Engineer: The target is a DUF2250 domain-containing protein from Nanoarchaeota. Its site is mostly helical, a patch of leucines bordered by charged and polar residues.

The target sequence is: MKDEEIKLLAKLLSTDPDYLKIMEHLKIANVDYIKNINKYTKIDIDKIQKIILELLDLKIVEEVHLKTVKRTTARLKKQFQVRMHHTYYRLTNLGKLVYRYLRDSK

The starting design, an 85-residue minibinder, is: MLEELHRRLIEEVKEGIRIFEETGISKKFARILKEILKELEAASAEDVFKVLEEVEKRSDAGAYPLVVYLGREILEEAKREEAAQ

How do they meet?

Analyst: The binder's I19, F20, I25, F29 and L66 cover the target's leucines, and binder S26 hydrogen-bonds to target D57. All structures and binding changes here come from computed predictions of each variant's interface, not from measurement.

Engineer: I need a candidate at least as good as the start. Does L66W clear that bar?

Analyst: Yes, it is predicted to match it. In helix 4, leucine contacts target L8, while tryptophan also reaches L12 and T15. Binder Y69 loses target K11, perhaps offsetting that gain. L66 stays.

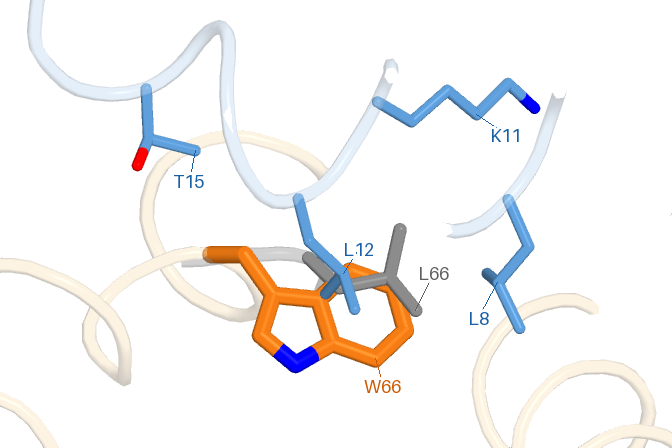
L66W beside target L8, K11, L12 and T15, with the old side chain gray, the new one orange and target residues blue. Each close-up shows one of several predicted models, with close polar atoms joined by dashes; some don't hold up in repeat predictions, and the text doesn't count them.

Engineer: Is I25L a help, a hindrance or neither?

Analyst: Neither, as modelled. This loop isoleucine rests against target E5 and L58, and its backbone hydrogen-bonds to K59. Leucine's placement is uncertain, though its similar greasiness may suffice. I25 stays.

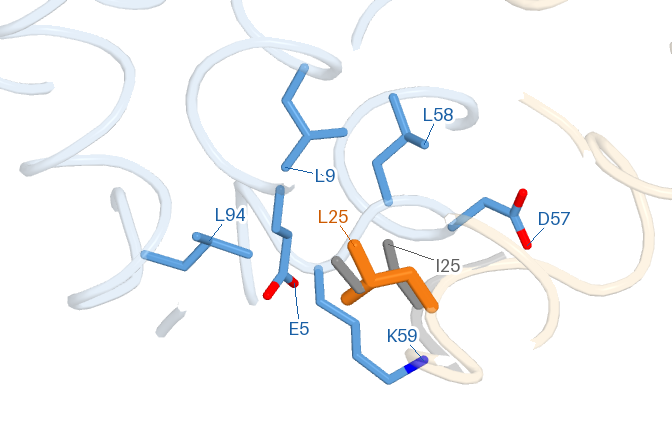
I25L near target E5, L9, L58 and K59.

Engineer: Suppose S26T goes in. What happens to binding?

Analyst: It is predicted to weaken. The loop serine hydrogen-bonds to target D57. Threonine keeps a hydroxyl, but its extra methyl may fit poorly; without a reliable structure, that remains a guess.

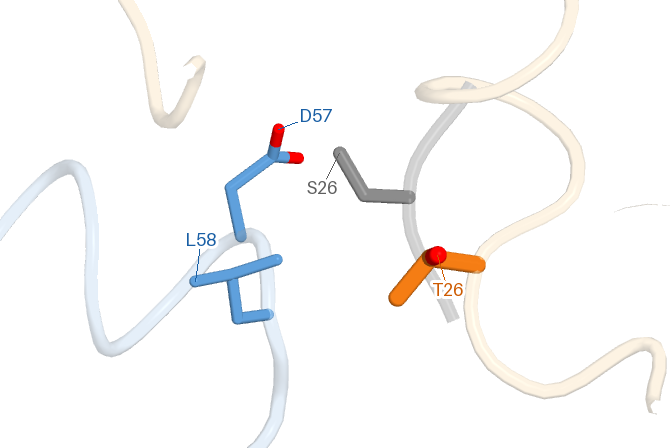
S26T beside target D57 and L58.

Engineer: Does F20Q hold its own against the start?

Analyst: No, it falls short in the prediction. From helix 1, phenylalanine lies against target L8, L9 and L58. Glutamine cannot be placed with confidence, but a polar amide probably suits those leucines less.

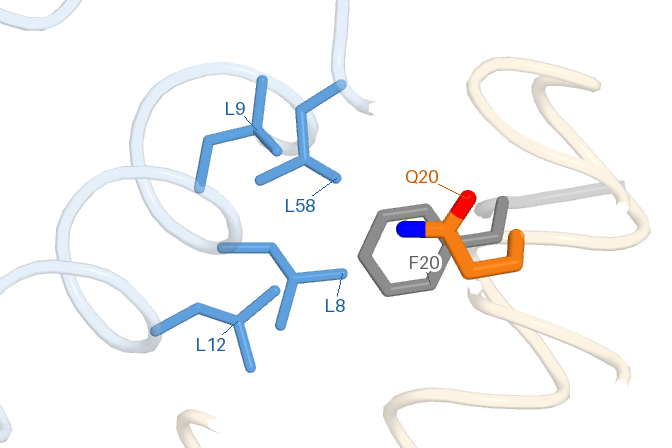
F20Q among target L8, L9, L12 and L58.

Engineer: What is your verdict on E22N?

Analyst: Neither help nor hindrance is expected. This helix 1 glutamate sits near target E4, another negative charge. Asparagine's position is unclear, but removing the charge brings no evident benefit, suggesting the repulsion is minor. The start remains the best design so far.

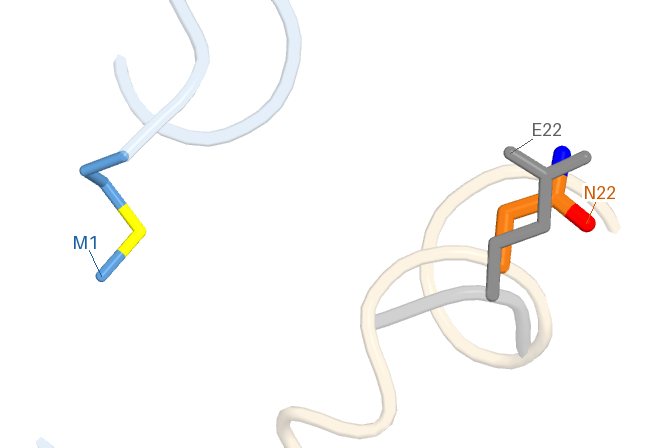
E22N with target M1.

Engineer: What would P65K do?

Analyst: Predicted binding improves greatly. Proline in helix 4 contacts target T15; lysine keeps that contact and forms a salt bridge with target D16, despite the target's positive K47 nearby. Binder G62 also gains a backbone hydrogen bond to target E54, and binder E73 a salt bridge to target K11. Both the new charge and the removal of proline's backbone constraint may contribute. P65K is carried forward.

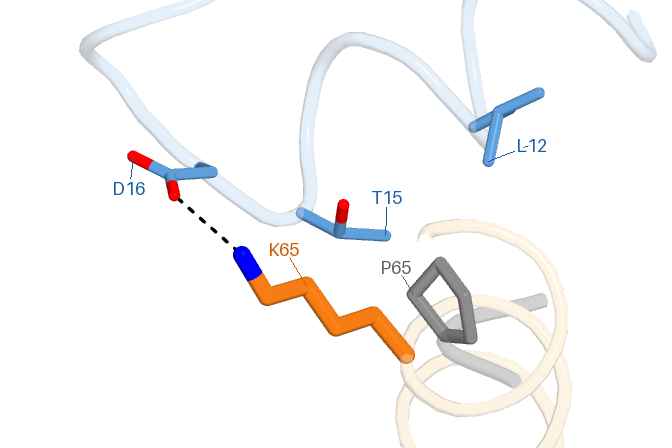
P65K near target L12, T15 and D16.

Engineer: Is F29Y at least as good as that new design?

Analyst: No, it is computed to bind less well. Phenylalanine in helix 2 meets target L12, E54 and L58, while tyrosine keeps only the leucines. Its hydroxyl may be awkward to accommodate there.

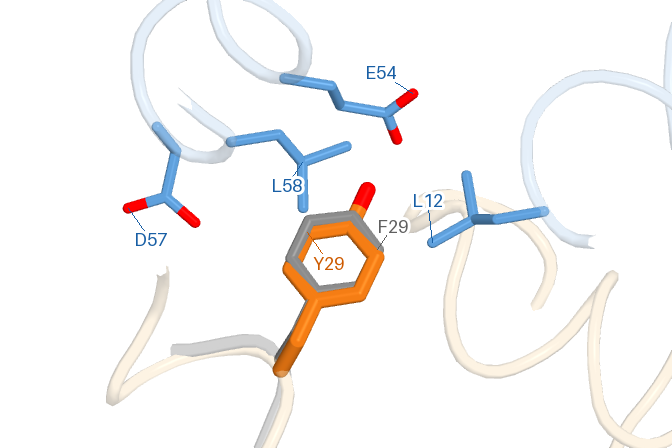
F29Y beside target L12, E54, D57 and L58.

Engineer: Does I25E help or hinder?

Analyst: It is a large predicted hindrance. Glutamate's contacts are uncertain, but it replaces a hydrophobic side chain lying against target E5 and L58. A negative charge between an acid and a leucine is plausibly costly in a way that I25L is not.

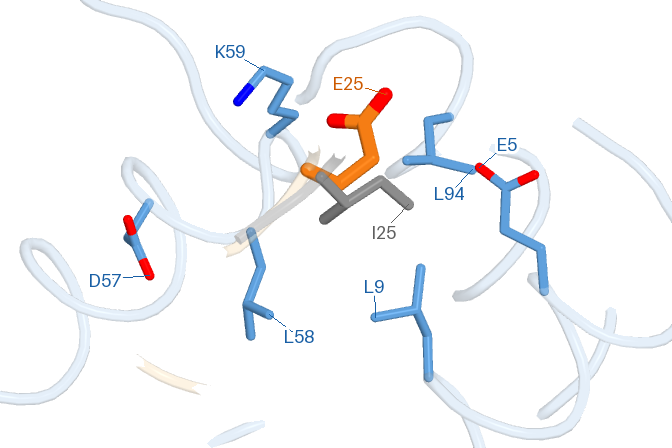
I25E laid onto the earlier design's pose, near target E5, L9, L58 and K59.

Engineer: And if A61S is introduced?

Analyst: Binding is expected to improve. The loop alanine only grazes target E54, and serine brushes both K50 and E54, while binder F20 picks up contact with target L9. A hydroxyl may suit this charged edge, though such light contacts hardly explain the gain. A61S joins P65K in the best design so far.

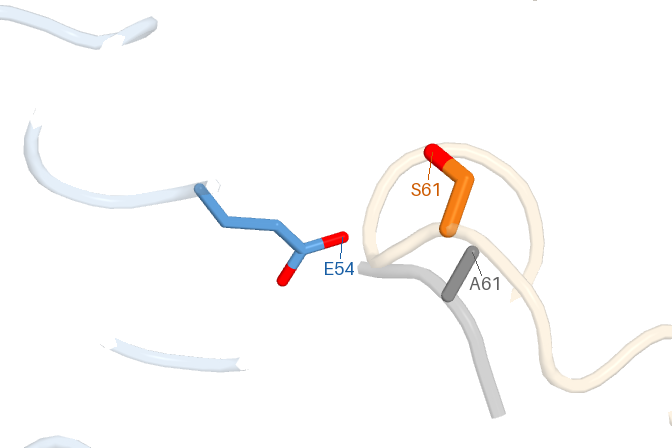
A61S beside target E54.

Engineer: Does the G62P candidate meet that standard?

Analyst: No, its predicted binding falls far short. Glycine in helix 4 hydrogen-bonds through its backbone to target E54. Proline touches target L12 and E54 but loses that bond, probably because it has no backbone amide hydrogen to donate.

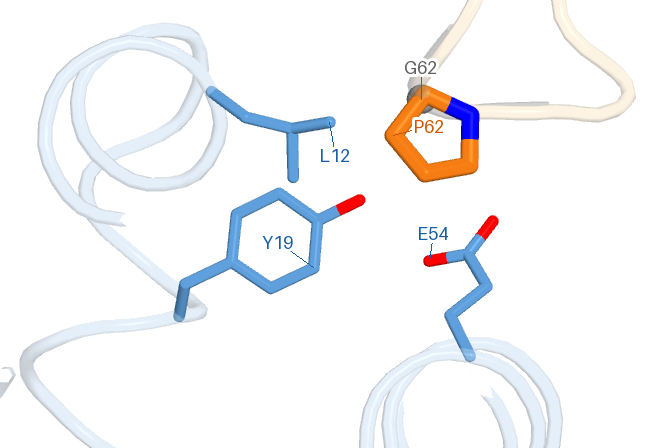
G62P near target L12, Y19 and E54.

Engineer: How do you judge A63L?

Analyst: A major hindrance, by prediction. Alanine in helix 4 just reaches target L12. Leucine makes fuller contact there, but binder I19, F20 and Y69 lose target E5, L9 and K11, respectively. The bulk may wedge the surfaces apart.

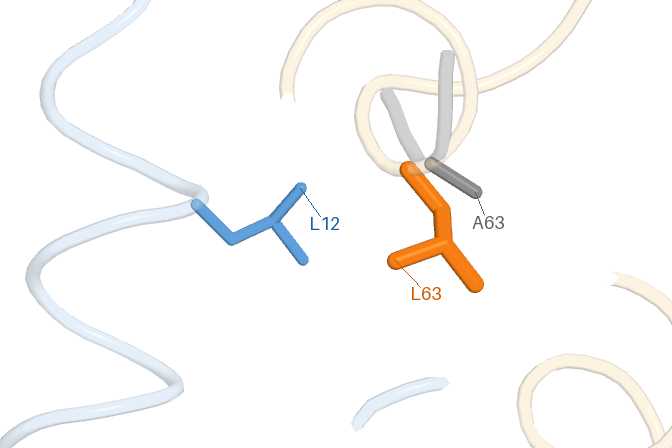
A63L beside target L12.

Engineer: Suppose the edit is S26L. What follows?

Analyst: Modelled binding weakens sharply. The new arrangement is uncertain, but leucine's side chain cannot make serine's hydrogen bond to target D57. Together with S26T, this suggests that both small size and a hydroxyl matter here.

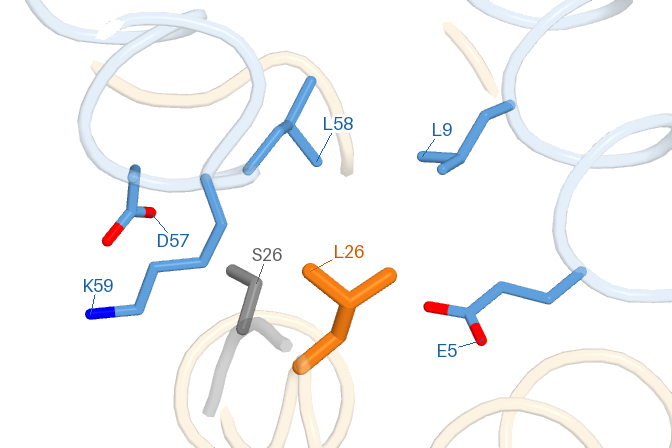
S26L near target E5, L9, D57, L58 and K59.

Engineer: Does F29L measure up to the best design so far?

Analyst: No, it is predicted to be weaker. Phenylalanine contacts target L12 and L58, while leucine keeps only L58. Binder F20 also loses target L58, and binder G62 its hydrogen bond to target E54, so the cost may lie partly with neighbouring contacts.

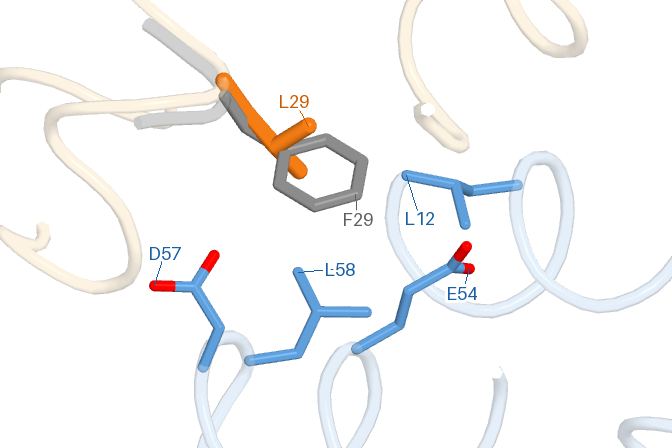
F29L with target L12, E54, D57 and L58.

Engineer: And F29A: help, hindrance or neither?

Analyst: A help, as computed. Alanine gives up target L12 and L58 and makes no lasting contact, while binder I25 gains target L9. Since tyrosine and leucine both do worse than phenylalanine, size gives no simple rule. Perhaps a large side chain must fit precisely, whereas a very small one lets the nearby loop settle. F29A is carried forward.

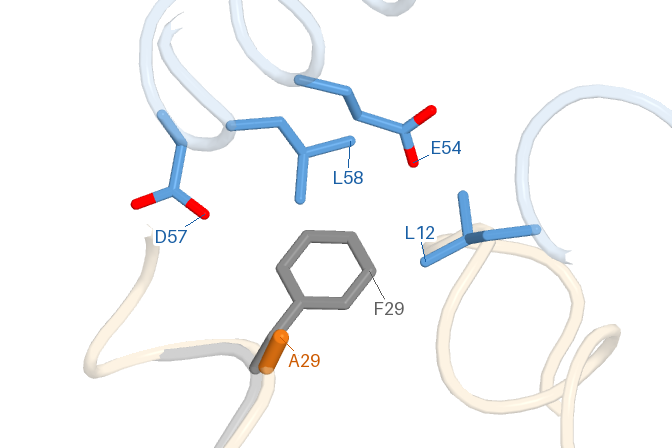
F29A near target L12, E54, D57 and L58.

Engineer: What happens with K28G?

Analyst: Binding is predicted to drop steeply. Lysine in helix 2 only skims target D57. With glycine, the backbones of binder G28 and A29 hydrogen-bond to D57, and binder S26 meets target L58, but binder I25 loses its backbone bond to target K59. Glycine may loosen the helix and shift the loop, outweighing the new contacts.

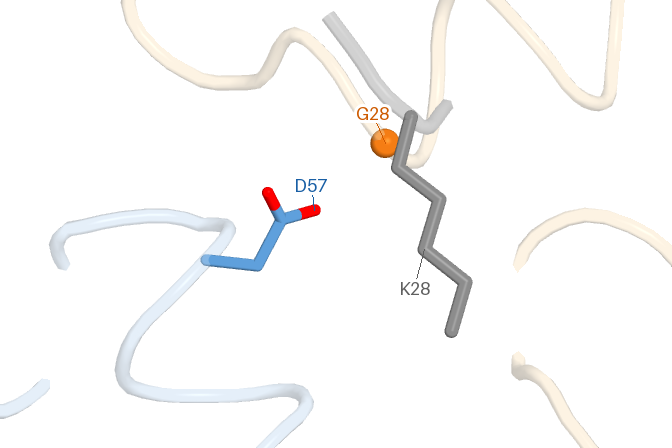
K28G beside target D57.

Engineer: Does D60A clear the bar?

Analyst: Yes, it roughly matches the best design so far in predicted binding. Aspartate and alanine alike make only glancing contact with target E54 from this loop, so the charge seems unimportant. D60 stays.

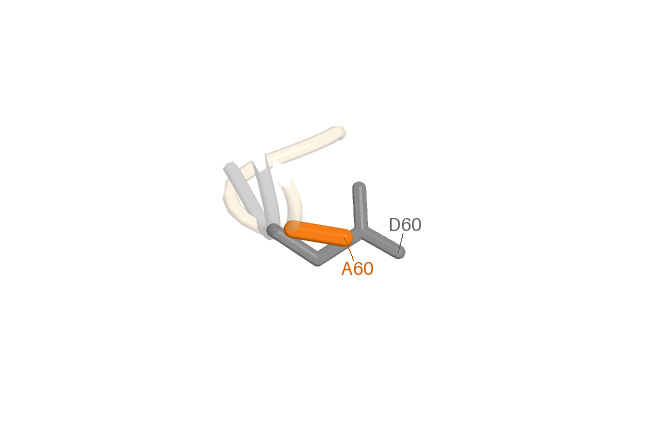
D60A, with no target residue close enough to be drawn.

Engineer: Which candidate is best overall?

Analyst: The one carrying P65K, A61S and F29A. It is predicted to bind far better than the start, and its interface is modelled with confidence.

Its sequence is: MLEELHRRLIEEVKEGIRIFEETGISKKAARILKEILKELEAASAEDVFKVLEEVEKRSDSGAYKLVVYLGREILEEAKREEAAQ

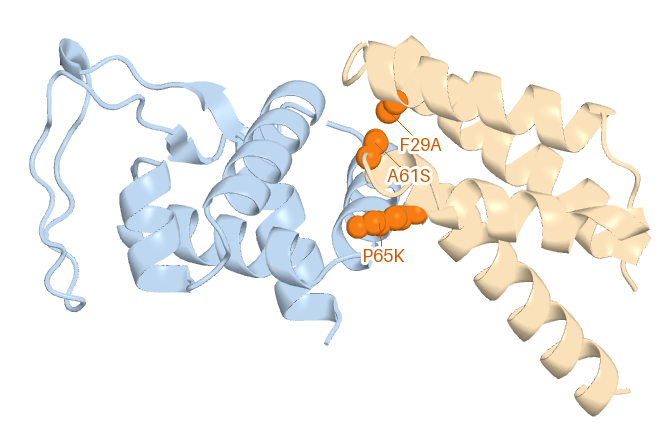
The whole final complex, target pale blue and binder pale orange, with the side chains changed by F29A, A61S and P65K as orange spheres.

Engineer: So what does this target want from a binder?

Analyst: The predictions favor a hydrophobic centre, with binder I19, F20, I25 and L66 covering the target's leucines. Around it they favor matched polar partners: lysine at binder position 65 for target D16, binder E73 for target K11, and serine at binder position 26 for target D57. Backbone hydrogen bonds from binder I25 to target K59 and from binder G62 to target E54 also appear worth protecting.

Elsewhere on the binder, they favor small residues: alanine at 29 and 63, serine at 61 and glycine at 62. They argue against a polar amide at 20, an acid at 25, added bulk at 26 or 63, glycine at 28 and proline at 62. Extra contact at one position does not ensure better predicted binding, especially when other contacts are lost in exchange.